Student: How does a nanobody grip a site that mixes an exposed tryptophan and other greasy side chains with charged groups and open loop backbone? The target is thioredoxin from Chlamydiota.

Target sequence: MSEFIKEILEDDFDKETRQGTMLIDFFADWCGPCRQLTPILEEVAKEVKEVNFIKINIDAAQTVAARLEITSIPTLVLLKDGKEVDRVVGLIEADDLKTFLAKA

Starting nanobody: QVQLQESGGGLVQPGGSLRLSCAASGSTSGIEYMGWYRQAPGKQREPVAISSTVDGPYYAEPVKGRFTISRDNAQNKVYLQMNSLKPEDTAVYYCWLKKIGDLFGSWGQGTQVTVSS

Tutor: It has to bury the nonpolar surface without stranding the polar groups. In the starting model, with each chain numbered sequentially, the binder's Tyr33, Pro47, Ile50, Tyr58, Trp96 and Lys98 surround target Trp30, and its Tyr37 hydrogen-bonds to target Trp30 and Asp59. In CDR3, Leu103 rests on target Ile58 and the loop from Ile70 to Ile73, while Phe104 meets target Gln62 and Ala65.

The structures are computed, and each mutation's effect is deduced from how a model rates the predicted interface, with nothing measured. Every design is compared with the template, the best sequence so far.

Student: What does Leu103Met do in CDR3?

Tutor: The predicted effect is negative. Methionine touches target Ala66 and Thr71 but gives up leucine's contacts with Ile58, Ile70, Ser72 and Ile73. It is similarly greasy, so shape probably matters: an unbranched chain may fill this patch less well.

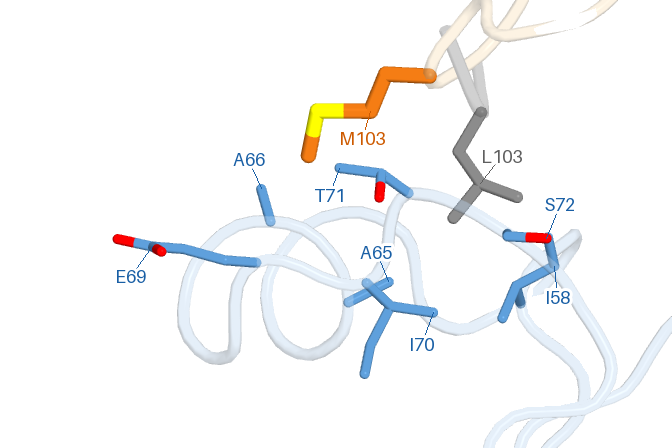
Leu103Met near target Ile58, Ala66 and Thr71, with the old side chain gray, the new one orange and target residues blue. Here and below, any dashes link polar atoms that lie close in one sampled model; the discussion ignores those that don't recur across predictions.

Student: And Tyr58Lys, in CDR2?

Tutor: It is predicted to weaken binding greatly. Tyrosine lies against target Asp29 and Trp30, whereas the lysine variant cannot be placed reliably. A positive charge might seem to suit Asp29, but the broad aromatic face appears to be worth more.

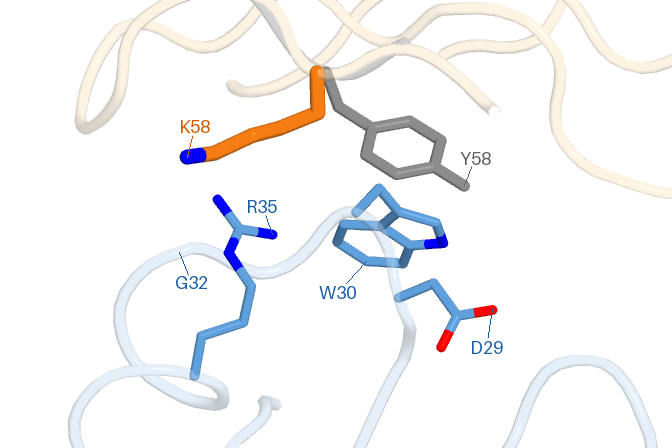
Tyr58Lys, laid onto the template's pose, beside target Asp29 and Trp30.

Student: How does Tyr33Phe/Gly101Asn compare?

Tutor: It is far inferior by the score. Phe33 in CDR1 still meets target Trp30, but Asn101 in CDR3 lacks glycine's faint touch on Thr71, and binder Leu103 loses Ile70, Ser72 and Ile73. Replacing the flexible glycine may reshape CDR3, though the pair doesn't isolate either mutation.

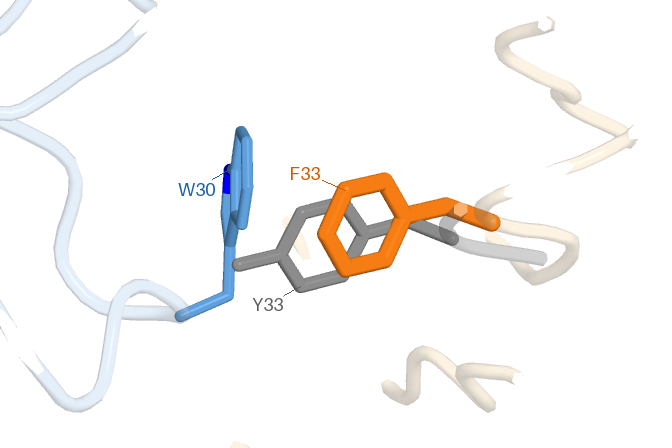
The Tyr33Phe mutation beside target Trp30.

Student: What about adding a charge to CDR3 with Ile100Arg?

Tutor: The score is essentially unchanged, and the template stays. Neither side chain holds a steady contact with the target, which probably explains why such different chemistry is tolerated.

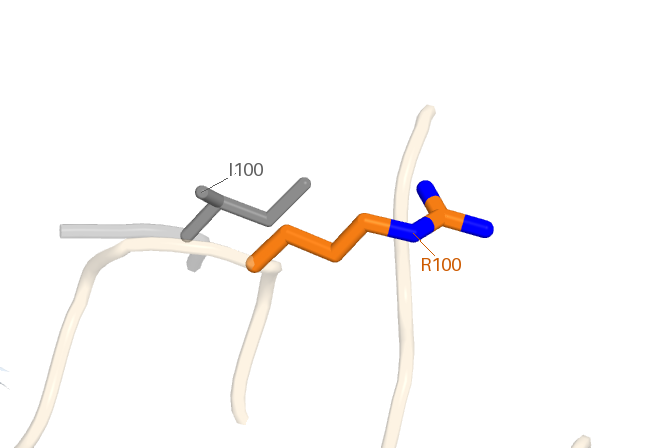
Ile100Arg, with no target residue close enough to draw.

Student: Suppose CDR2 takes Ile50Tyr.

Tutor: The predicted effect is strongly negative. Isoleucine sits against target Trp30, and with tyrosine the model finds no dependable arrangement of the complex. The large ring may crowd the space that the tryptophan needs.

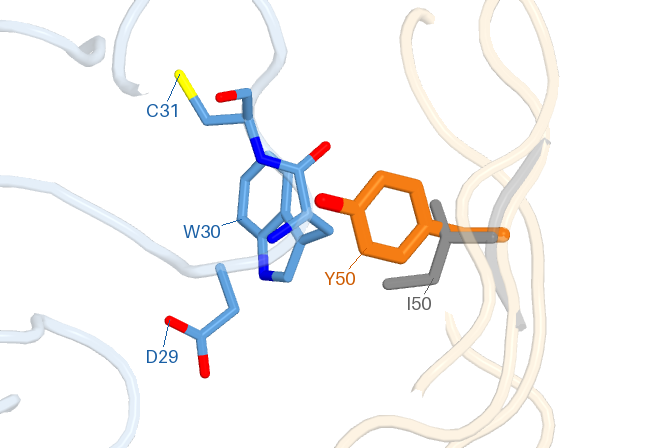
Ile50Tyr, laid onto the template's pose, near target Asp29, Trp30 and Cys31.

Student: Leu103Ile just moves a branch. What happens?

Tutor: That design is inferior by the score. Isoleucine keeps target Ile70 and Thr71 but misses Ile58, Ser72 and Ile73. Since the two residues are isomers, this suggests that the patch prefers leucine's fork, farther from the backbone.

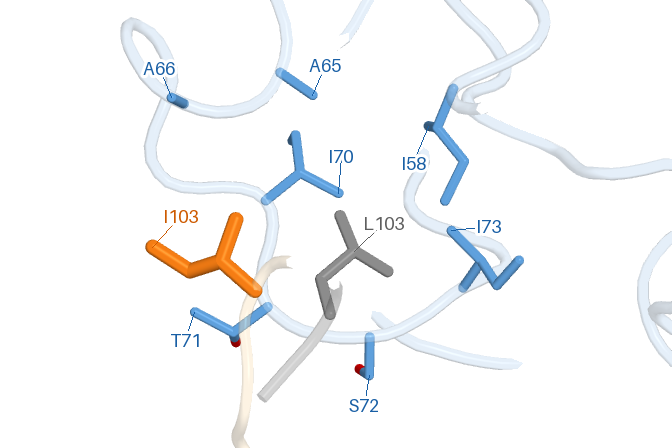
Leu103Ile among target Ile58, Ile70, Thr71, Ser72 and Ile73.

Student: And Gly101Leu?

Tutor: Binding is predicted to weaken. Glycine grazes target Thr71, while leucine finds no lasting partner. So small a contact explains little, but the loop may need a backbone shape that glycine adopts more easily.

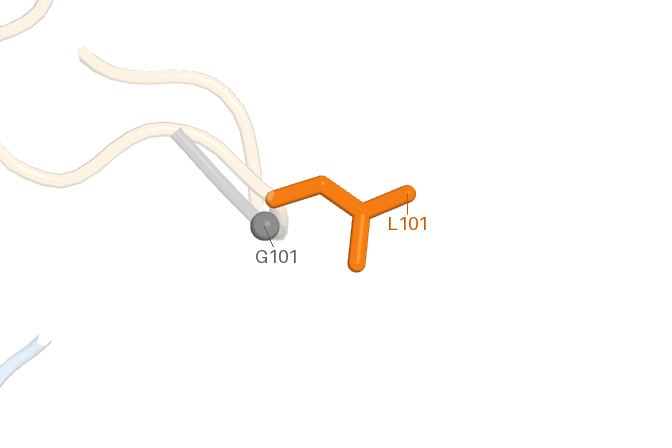
Gly101Leu, with the old binder laid onto the new pose and no target residue near enough to draw.

Student: What comes of Tyr33Asn?

Tutor: The predicted effect is neutral, so it is not kept. Asparagine only brushes target Trp30, where tyrosine leans on it. Evidently an aromatic ring is dispensable at this CDR1 position.

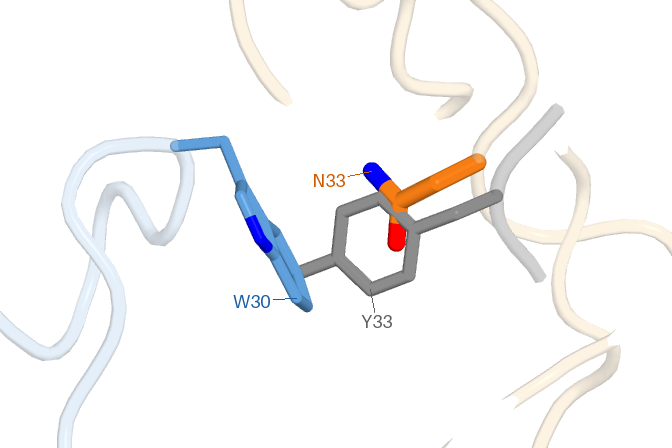
Tyr33Asn next to target Trp30.

Student: How does Phe104Val fare?

Tutor: It is predicted to weaken binding. Valine loses phenylalanine's contacts with target Gln62 and Ala65. Next door, binder Leu103 picks up Glu69 but lets go of Ser72 and Ile73, so part of the cost may come from shifting that leucine.

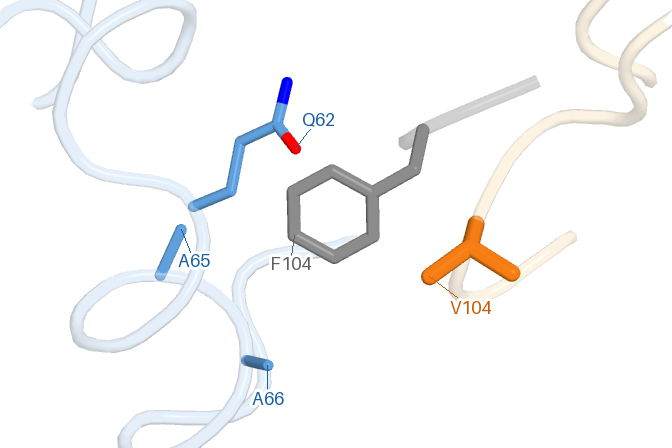
Phe104Val near target Gln62, Ala65 and Ala66.

Student: What if Leu103Asp puts an acid in CDR3?

Tutor: The predicted effect is negative. Of leucine's partners, aspartate retains only target Thr71, and a new contact between binder Pro47 and target Asp59 does not make up for it. A carboxylate is costly to strip of water, and isoleucine side chains offer it nothing in return.

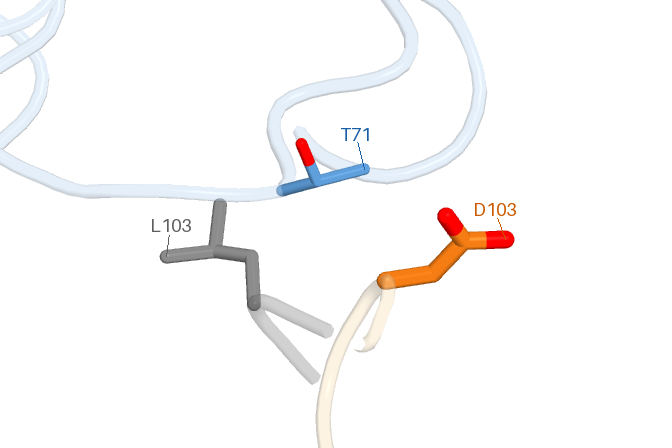
Leu103Asp by target Thr71, with the old binder laid onto the new pose.

Student: And the pair Ile50Thr/Lys98Val?

Tutor: By the score, it is inferior. Thr50 still touches target Trp30, but Val98 in CDR3 loses the contact that the long lysine makes with it. Binder Asp55 gains a hydrogen bond to the backbone of target Gly32. Thinner cover around the tryptophan is a plausible cause, though the blame cannot be divided.

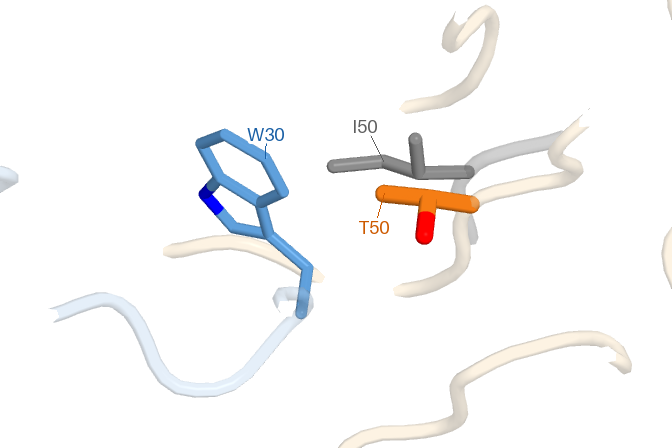
The Ile50Thr mutation against target Trp30.

Student: What does a ring do, as in Leu103Tyr?

Tutor: Weaker binding is predicted. Tyrosine keeps only target Thr71, and binder Phe104 loses Gln62. The rigid ring seems unable to settle where leucine does, and it may displace its neighbor.

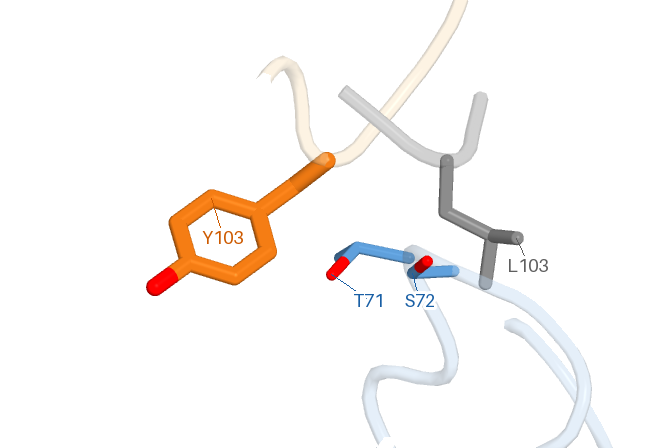
Leu103Tyr near target Thr71 and Ser72, with the old binder laid onto the new pose.

Student: What about Tyr33Arg?

Tutor: The predicted effect is positive, and this becomes the template. Arginine keeps the contact with target Trp30, and binder Phe104 now reaches Ile58. A flat, charged guanidinium can lie against an indole and donate hydrogen bonds, a combination that may explain its advantage over tyrosine and asparagine.

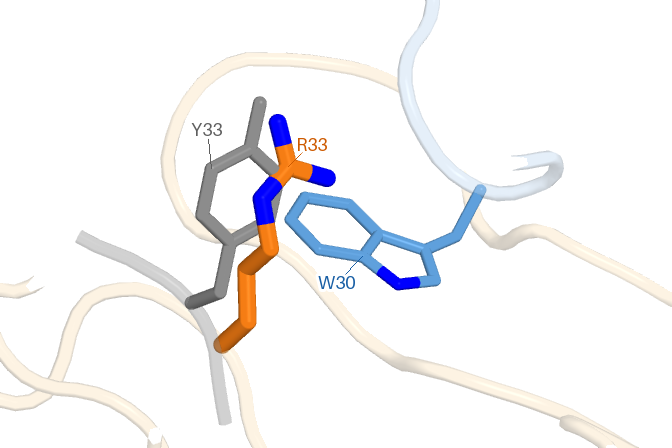
Tyr33Arg alongside target Trp30.

Student: On that template, what does Phe104Pro do?

Tutor: It is superior by the score and is carried forward. Proline merely grazes target Gln62, where phenylalanine rests on Ile58 and Gln62, and binder Leu103 loses Ile70. However, binder Asp102 gains a backbone-to-backbone hydrogen bond with target Thr71, and framework Gln44 and Pro47 meet target Ala60 and Asp59, respectively. Valine did not help on the earlier template, so proline's backbone constraint is a likelier cause than its small size.

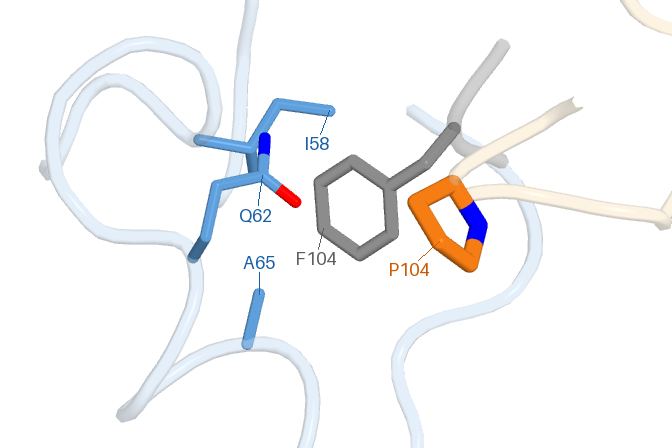
Phe104Pro near target Ile58, Gln62 and Ala65.

Student: How about Ile50Leu?

Tutor: It is predicted to weaken binding sharply. Leucine still contacts target Trp30, yet the backbone bond between binder Asp102 and target Thr71 disappears. Perhaps a different shape against the tryptophan tilts the whole binder, though the contacts don't fully explain so large a drop.

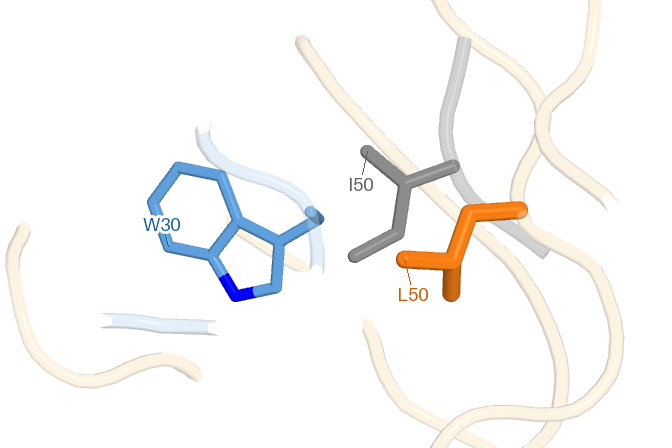
Ile50Leu beside target Trp30.

Student: What is the result of Asp55Glu/Ile100Pro?

Tutor: The pair is predicted to strengthen binding and becomes the template. In CDR2, Asp55 only skims target Gly32 and Pro33, while the longer Glu55 hydrogen-bonds to the Gly32 backbone and forms a salt bridge with Arg35. Pro100, like isoleucine, has no steady target contact. Glutamate offers the visible explanation, but proline could contribute by stiffening CDR3.

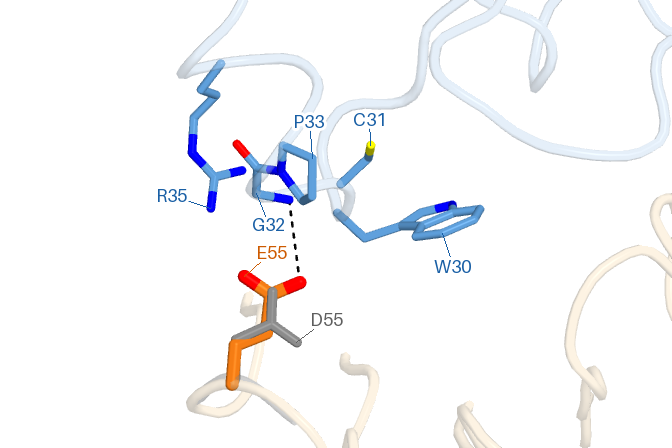
The Asp55Glu mutation near target Gly32, Pro33 and Arg35.

Student: And Gly101Pro/Leu103Val?

Tutor: Here the predicted effect is heavily negative. In the current template, Leu103 touches target Trp30, Ile58, Thr71, Ser72 and Ile73, and pairs its backbone with that of Thr71. Valine holds none of this, and binder Asp102 also loses its bond to Thr71. Pro101 makes a backbone hydrogen bond to target Ser72, which glycine only brushes, but that is not enough. Either mutation could be responsible.

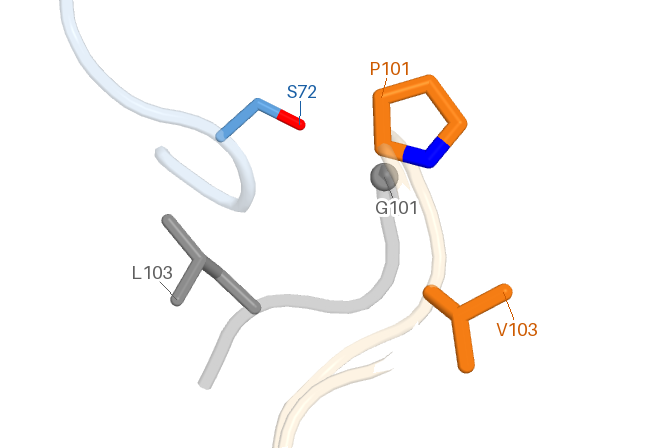
Gly101Pro/Leu103Val near target Ser72, with the old binder laid onto the new pose.

Student: What happens with Ile50Pro?

Tutor: The design is much inferior by the score. Isoleucine's contact with target Trp30 gives way to an uncertain placement of the binder. Proline has less reach and no backbone NH, so it may both uncover the tryptophan and distort the strand.

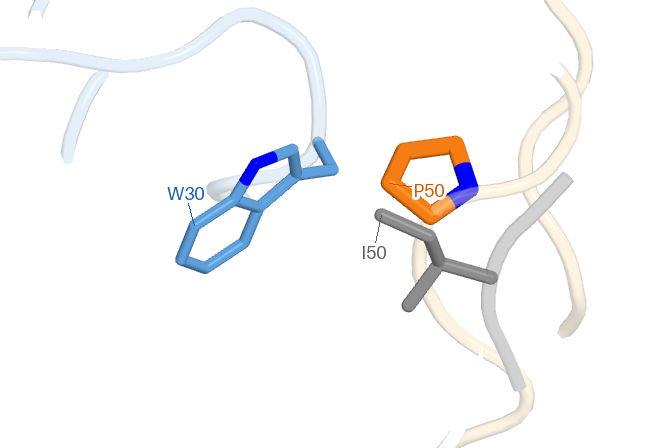
Ile50Pro, laid onto the template's pose, by target Trp30.

Student: How does Leu103Asp behave on this template?

Tutor: It is predicted to weaken binding severely, and no trustworthy pose emerges. Leucine now links target Trp30 to Ile58 and the Thr71 loop, so a charge here probably disturbs both parts of the site.

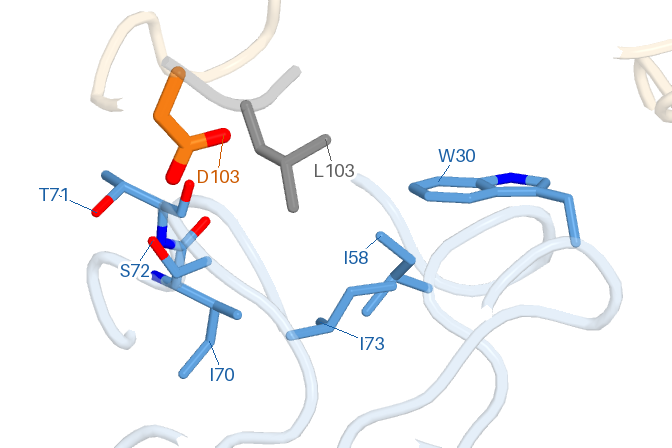
Leu103Asp, laid onto the template's pose, among target Trp30, Ile58, Thr71 and Ile73.

Student: Which design comes out best overall?

Tutor: The one carrying Tyr33Arg/Asp55Glu/Ile100Pro/Phe104Pro. It is far superior to the start by the score, and its interface is confidently predicted, with binder Arg33 also hydrogen-bonding to the backbone of target Trp30.

Final nanobody: QVQLQESGGGLVQPGGSLRLSCAASGSTSGIERMGWYRQAPGKQREPVAISSTVEGPYYAEPVKGRFTISRDNAQNKVYLQMNSLKPEDTAVYYCWLKKPGDLPGSWGQGTQVTVSS

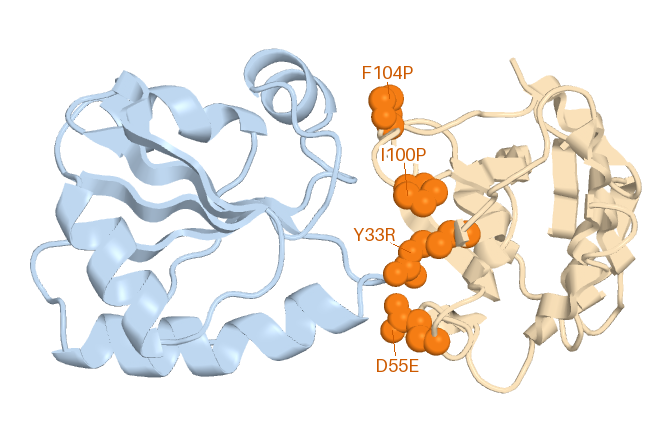
The final complex, with the target pale blue, the binder pale orange and the side chains that differ from the start as orange spheres.

Student: So what does this target want from a binder?

Tutor: The predictions favor a close-fitting enclosure for target Trp30, with isoleucine at binder position 50, tyrosine at 58 and arginine at 33. Binder Tyr37, Pro47, Trp96 and Lys98 complete it, though none is varied alone.

In CDR3 they favor leucine at 103 for the patch around target Ile58 and Ile73, glycine at 101 and proline at 104, with the backbone of 102 and 103 bonded to target Thr71. Position 100 appears tolerant. At the rim, glutamate at 55 reaches target Gly32 and Arg35, though its benefit is seen only together with Pro100.

They argue against a charge or a ring at 103, lysine at 58 and bulk at 101. Even conservative swaps at 50 and 103 are predicted to weaken binding, so at those positions the shape of a hydrophobic side chain appears to matter as well as its chemistry.